# Minibinder mutations against a DUF5622 domain-containing protein

The target is a DUF5622 domain-containing protein from Thermoprotei.

Target sequence: MGNNKPGNGKIRIRVTREILEKLNSILHEFLPSIYSYNNLIKGEKYYLKPVHIVSRKLPSGSTVKYYYYGRYWYKIEKNNKNIKWIYLGKEKPSPSLPDPPENPLEGLVVKKIDDGNMVELVIASEELFRKLYDKFFQR

Starting binder: MTARERFAEEIKRLIYALVHQEITYEQMAERFRAAFAAFRRDAPDDEALGSPTFAEKVRYLAAGDASDPDGISMALLTILRMLQQ

The predicted pose of the binder on its target:
């Protein structure tokens, strides 16, 4: 598995928030497959999401949100019409479940700081970068 | 933009917001009801309004019952596909 760079091998790019519209377009192409998958495994206690969100508070008081794109497993708990999502990880939680569909954004992290006009893309590999390039940087 | 296109764009925004956990299912239902009301007002003769499947999904989404998250997601996608026909 090739990293083209020494070190962590990740590509970090600062872009304007307009990139989020292009990300949304890619997501809409993928969503039917993940929704069909979740419908197929309906009745199990598990659910597959295309994004996992982590929030951190900086010493400055600002909030940073990390949007991890991929295949993330959750457990659904219901309590008086409320739904609680319990994160389980990236691994299929049961070997009896069918293999999940691929996420075309898998390996992308979007880092957003509070009110900034900029976001940071953290792209896992050169291969993923090339795959997304036309979508993100074409007009 | 046509009324059909405006409604479809709001459905896409609702799907995005749910996927990114930016809104609750109750907030989704409130926004959906408003978007549907606007669509019905602006395009009262649209053929989708005569579809039993469309009507069923509209009632389901407008009710805001989050007991079946897969059902909510599939209903939004169904409406979106019908609007894009």
């Amino acid at each position: 598995m090739g990293n083209n760079k020494p070190g962590n091998g990740k590509i970090r790019i600062r872009v304007t928030r307009e990139i989020l519209e292009k990300l949304n377009s890619i997501l809409h192409e993928f969503l039917p497959s993940i929704y069909s998958y979740n419908n197929l495994i309906k009745g199990e206690k598990y659910y597959l999401k295309p994004v996992h969100i982590v929030s951190r508070k900086l010493p400055s008081g600002s909030t940073v949100k990390y949007y991890y794109y991929g295949r993330y497993w959750y457990k659904i708990e219901k309590n008086n019409k409320n739904i609680k999502w319990i994160y389980l990880g990236k691994e299929k939680p049961s070997p009896s479940l069918p293999d999940p569909p691929e996420n075309p954004l898998e390996g992308l992290v979007v880092k957003k700081i509070d009110d900034g006009n900029m976001v940071e893309l953290v792209i896992a590999s050169e291969e993923l970068f090339r795959k997304l390039y036309d979508k993100f940087f074409q007009r | 933009m046509t009324a059909r296109e405006r409604f479809a764009e709001e459905i896409k925004r609702l799907i995005y917001a749910l996927v990114h956990q930016e809104i609750t299912y109750e907030q989704m239902a409130e926004r959906f009801r408003a978007a549907f009301a606007a669509f019905r007002r602006d395009a009262p003769d649209d053929e989708a309004l005569g579809s039993p499947t469309f009507a069923e999904k509209v009632r389901y989404l407008a009710a805001g019952d989050a007991s079946d998250p897969d059902g909510i997601s599939m209903a939004l996608l169904t409406i979106l596909r019908m609007l894009q026909q």

All structures and outcomes here come from computational predictions rather than measurements.

## Q21E

How does the Q21E mutant fare against the starting binder?

Prediction: It fares better. In the loop after the binder's first helix, glutamate keeps glutamine's packing against target I53 and adds a salt bridge to target K49. The charge pairing probably outweighs some packing lost by binder I15 and V19. This mutant becomes the incumbent, the design on which further mutations are made.

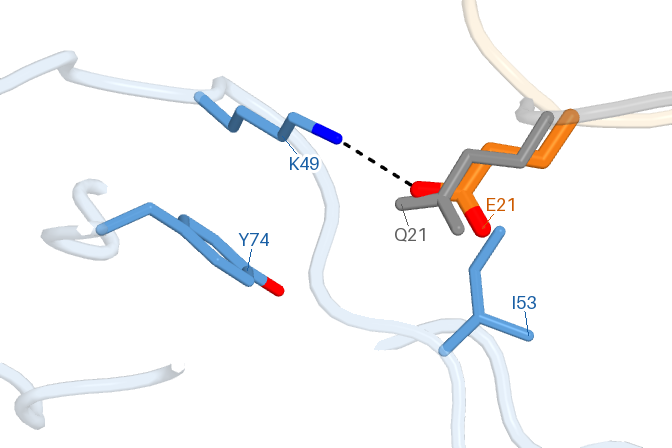
Q21E beside target K49, I53 and Y74, with the old side chain gray, the new one orange and target residues blue. In every panel, a dashed line is a polar contact in that particular model; the text follows the consensus of the predictions, so the two can differ.

## E21L

True or false: with E21L, the binder holds the target less well than the incumbent does.

Prediction: True. Leucine cannot form the salt bridge to target K49, which may explain the decline, but the mutant's pose is too uncertain to interpret.

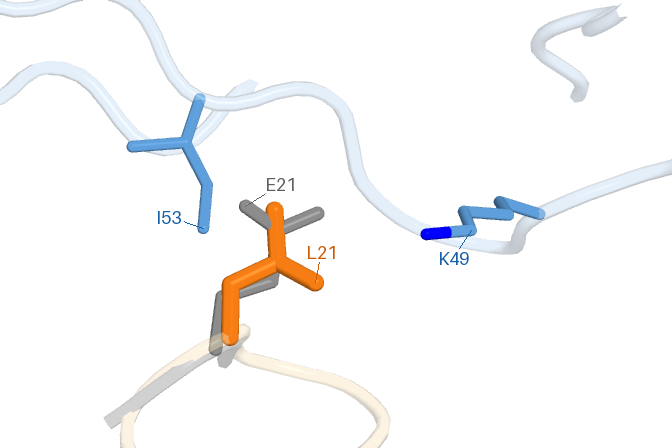
E21L beside target K49 and I53.

## I15L

Would I15L hurt the binder's grip?

Prediction: No, it would improve it. On the first helix, isoleucine touches target H28, while leucine also reaches target L31. Moving the side-chain branch outward seems to suit this nonpolar neighbor, though contacts shift elsewhere too. I15L is carried forward.

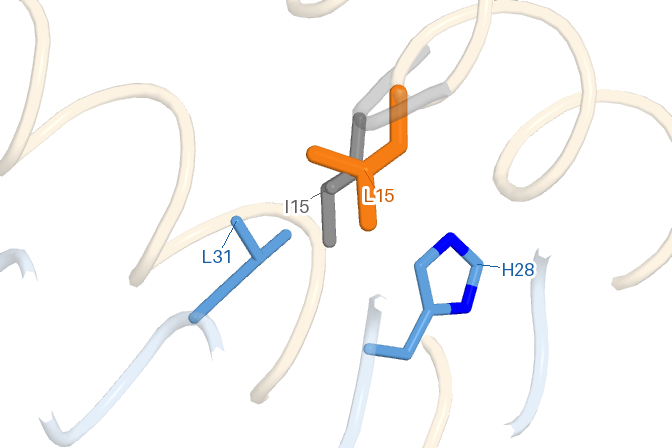
I15L with target H28 and L31.

## M74W

How does M74W compare with the incumbent?

Prediction: It does worse. Methionine on the fourth helix lies against target P32 and Y35. Tryptophan keeps only Y35, and binder L15 loses target L31. The rigid ring may fit less easily than a flexible chain.

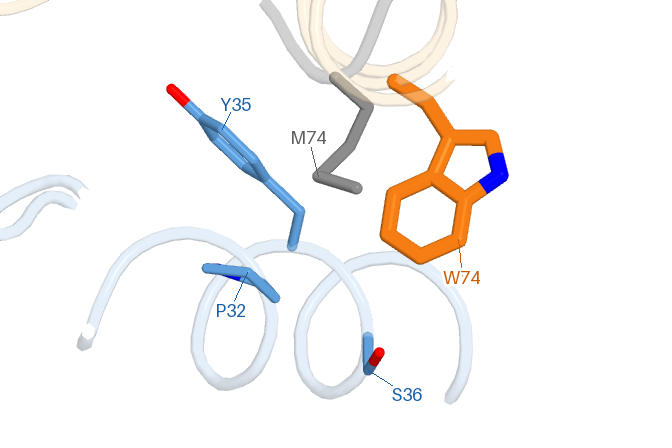
M74W near target P32, Y35 and S36.

## D70N and S73M

True or false: D70N with S73M weakens binding.

Prediction: False; modelled binding is far better. On the fourth helix, N70 trades aspartate's hydrogen bonds to target N38 and Y47 for one to the backbone of target Y35. M73 gives up serine's hydrogen bond to Y35 but lays a longer, nonpolar chain against it. Either could drive the gain, and both join the incumbent.

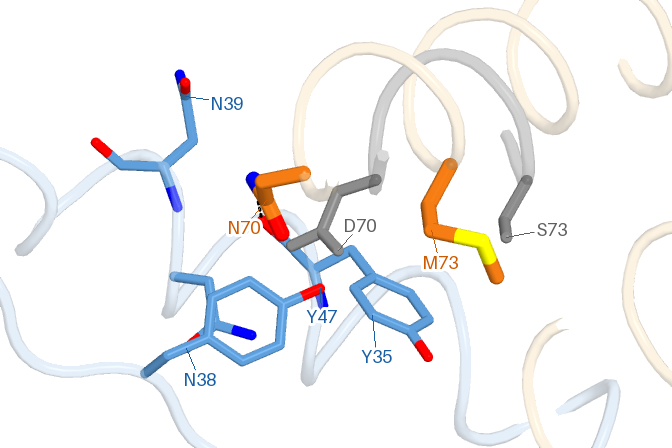
D70N and S73M among target Y35, N38, N39 and Y47.

## V19W

Would V19W loosen the binder's hold?

Prediction: Yes, greatly. Valine on the first helix rests against target L31 and V51. Tryptophan keeps L31, reaches target I34 and P50, and hydrogen-bonds to target Y47, but binder N70 loses target Y35 and N38. The added bulk seems to disturb the fit elsewhere.

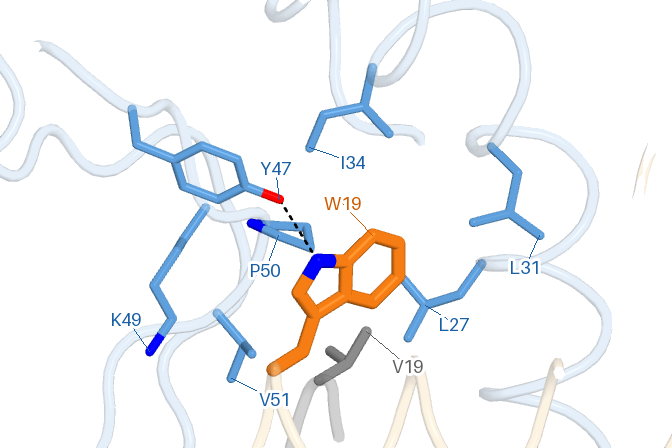
V19W amid target L31, I34, Y47, K49, P50 and V51.

## S67D and P69I

How does the S67D and P69I mutant fare?

Prediction: It falls behind the incumbent. Binder loop position 67 loses its backbone hydrogen bond to target K78. On the fourth helix, isoleucine meets target Y47 in place of proline's partners, I83 and W85. Either loss could matter.

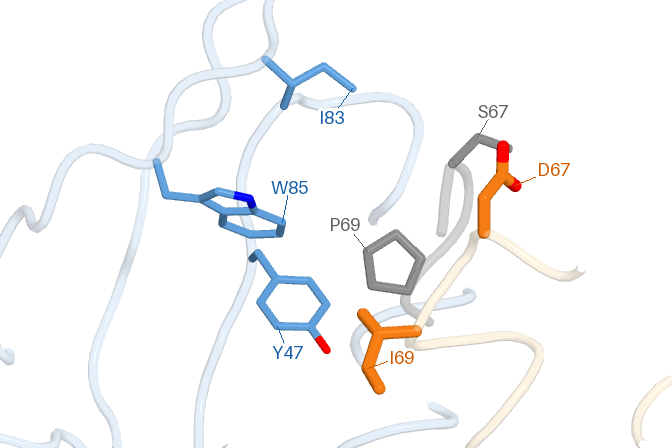
S67D and P69I with target Y47, I83 and W85.

## P69H

True or false: P69H binds less well than the incumbent.

Prediction: True. Histidine also leaves target I83 and W85 for Y47, and binder S67 loses its bond to target K78. Proline's compact ring probably suits that hydrophobic patch and helps position the adjoining loop.

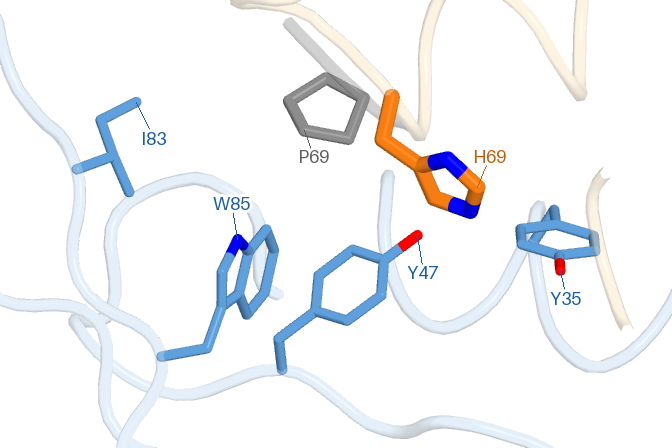
P69H near target Y35, Y47, I83 and W85.

## E22V and L77I

Would E22V with L77I hurt binding?

Prediction: Yes, it would weaken it. Binder loop residue E22 only grazes target K112, and valine finds no lasting partner. On the fourth helix, I77 keeps leucine's contacts with target L31 and P32 and adds Y35. These local changes leave the decline unexplained, though binder S67 again loses target K78.

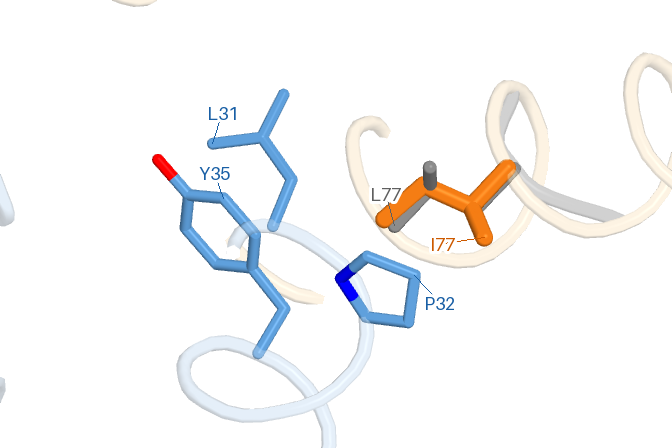
L77I beside target L31, P32 and Y35.

## L77S

How does L77S measure up to the incumbent?

Prediction: It does worse. Leucine covers target L31 and P32, whereas serine just brushes P32. A small polar group is probably a poor match for this nonpolar stretch of helix.

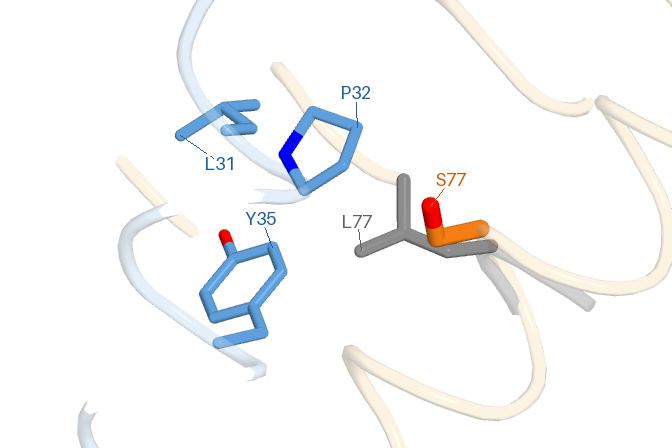
L77S with target L31, P32 and Y35.

## E21P and M74S

True or false: E21P with M74S reduces binding.

Prediction: True, and by a wide margin. Proline removes the charge that pairs with target K49, and serine shortens the side chain that meets target Y35. No reliable pose emerges, so the cause remains uncertain.

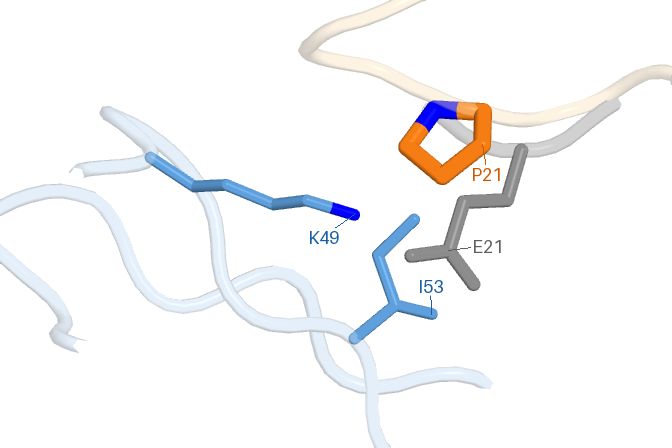
E21P near target K49 and I53.

## H20S and M73L

Would H20S with M73L cost the binder some grip?

Prediction: Yes, a great deal. On the first helix, H20 nestles against target Y67 and Y69 and hydrogen-bonds to Y69, while serine only skims target I53 and Y67. Binder L73 still touches target Y35. Losing histidine looks the likelier cause, but neither mutation is tested alone.

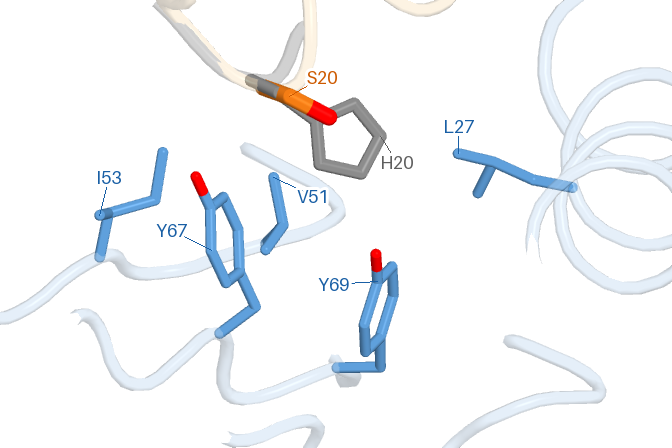
H20S among target I53, Y67 and Y69.

## V19P

How does V19P fare against the incumbent?

Prediction: It fares worse. Valine's packing against target L31 and V51 gives way to glancing contacts. Proline may also strain the binder's first helix, since it lacks a backbone amide hydrogen.

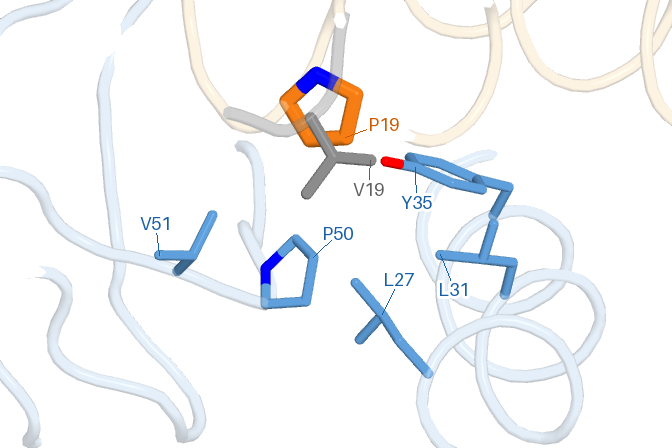
V19P near target L31, Y35, P50 and V51.

## M73Q

True or false: M73Q leaves the binder with a weaker hold.

Prediction: True, far weaker. Glutamine still lies against target Y35 and even adds hydrogen bonds to it and to target Y47. Those bonds may not repay the cost of stripping water from an amide, which suggests that methionine's nonpolar character matters.

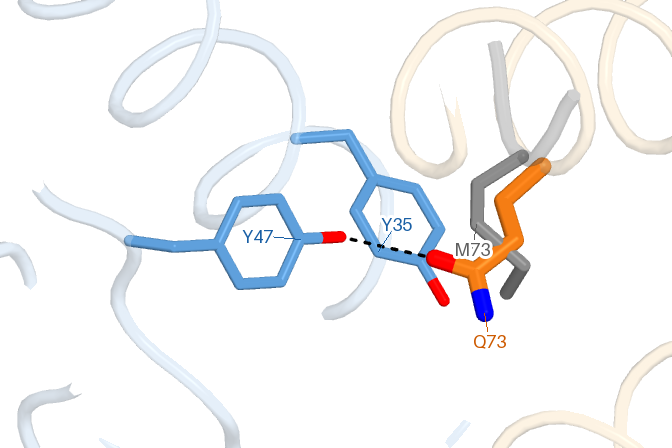
M73Q beside target Y35 and Y47.

## A66E and N70Y

Would A66E with N70Y impair binding?

Prediction: No, it should hold about steady. Binder loop position 66 hardly reaches target I83 either way. Y70 exchanges asparagine's bond to the target backbone at Y35 for one at Y46, keeps target N38 and Y47, and adds K42 and I76. The trade looks even, and the incumbent stays.

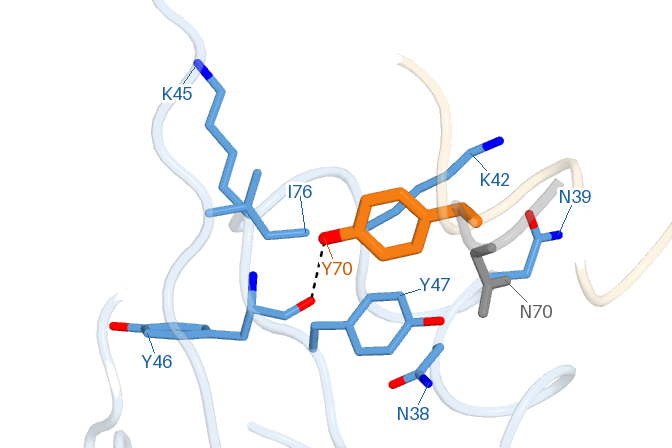
N70Y among target N38, K42, Y46, Y47 and I76.

## L77F

How does L77F compare with the incumbent?

Prediction: It does about equally well. Phenylalanine retains target L31 and P32 and extends to H28 and Y35. Leucine apparently covers enough of this surface already, and it is kept.

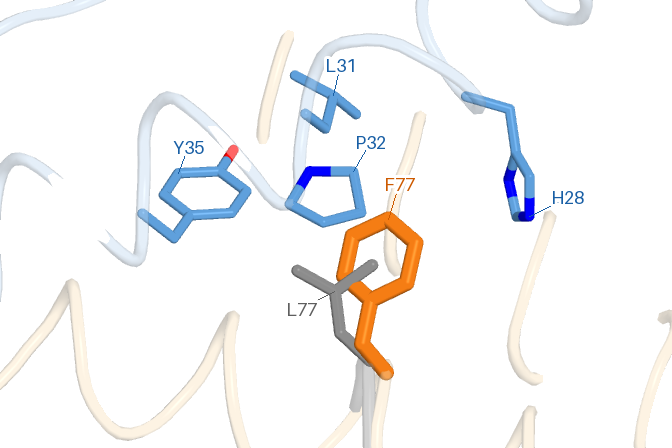
L77F with target H28, L31, P32 and Y35.

## E21Q and N70E

True or false: E21Q with N70E binds less tightly than the incumbent.

Prediction: True, much less tightly. Binder Q21 still touches target I53 but loses the salt bridge to K49. Binder E70 sits against target N38, K42 and Y47 without the bond to Y35's backbone. Both losses may contribute.

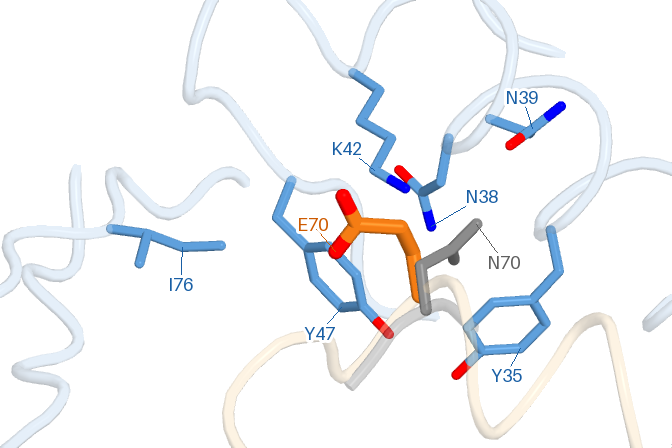
N70E near target Y35, N38, K42 and Y47.

## L77G

Would L77G hurt the binder's grip?

Prediction: Yes, it would weaken it. Glycine has no side chain to replace leucine's packing against target L31 and P32, and its flexibility may also loosen the fourth helix.

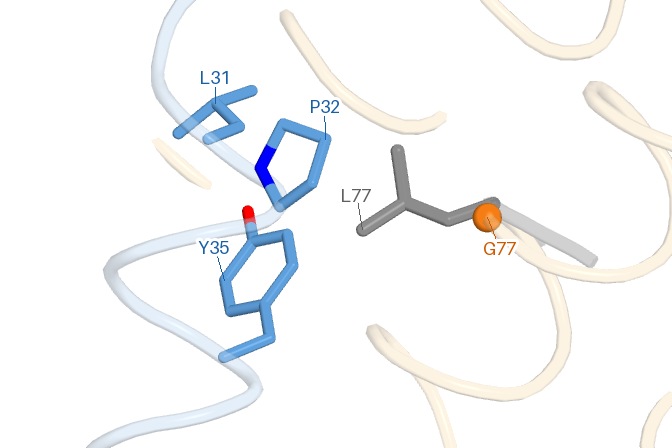
L77G beside target L31, P32 and Y35.

## Y16D and E21G

How does the Y16D and E21G mutant fare?

Prediction: It roughly ties with the incumbent. Glycine forfeits the salt bridge to target K49. On the first helix, where tyrosine simply leans on target N24, aspartate hydrogen-bonds to target N24 and H28. These bonds may offset the loss, but neither mutation is kept.

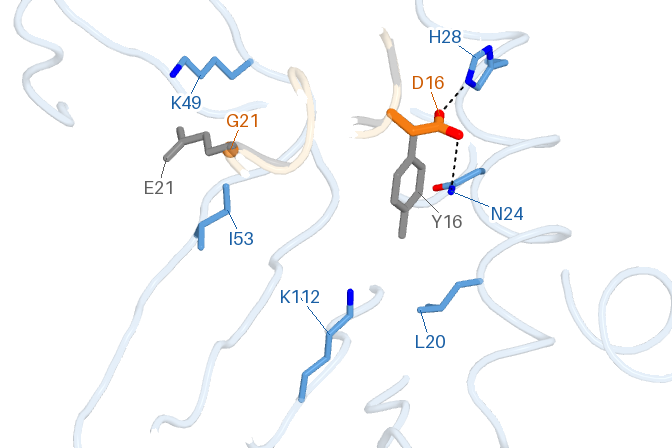
Y16D and E21G with target N24, H28, K49 and I53.

## The resulting design

The best design overall carries I15L, Q21E, D70N and S73M, and is predicted to bind far better than the start.

Final binder: MTARERFAEEIKRLLYALVHEEITYEQMAERFRAAFAAFRRDAPDDEALGSPTFAEKVRYLAAGDASDPNGIMMALLTILRMLQQ

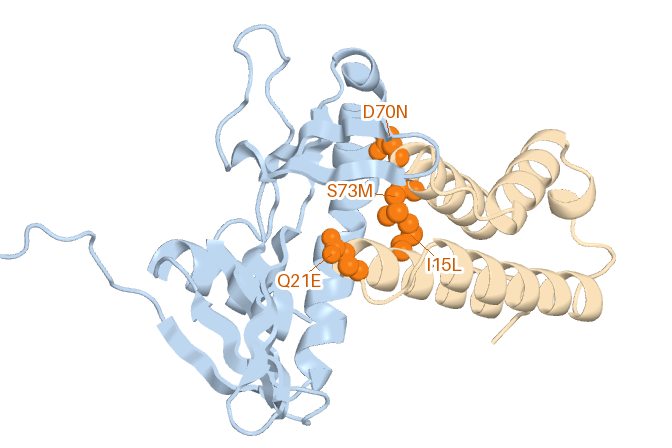
The whole final complex, with the target pale blue, the binder pale orange and side chains that differ from the start as orange spheres.

## What this target wants

The predictions favor nonpolar side chains against the target helix bearing L31, P32 and Y35. On the binder, that means leucine at 15, compact valine at 19, methionine at 73 and 74, and leucine or phenylalanine at 77. Proline is preferred at 69, against target I83 and W85.

Around this core, they favor well-placed polar groups. Binder E21 pairs with target K49, although glycine is tolerated there alongside Y16D. Binder H20 appears to suit target Y67 and Y69, and position 70 seems best served by a hydrogen bond to the target backbone, from asparagine or perhaps tyrosine.

They argue against tryptophan at binder positions 19 and 74, proline at 19, leucine at 21, histidine at 69, glutamine at 73, and serine or glycine at 77. Extra contacts do not by themselves improve predicted binding, particularly when they displace existing ones or bring a polar group into a site that favors nonpolar packing.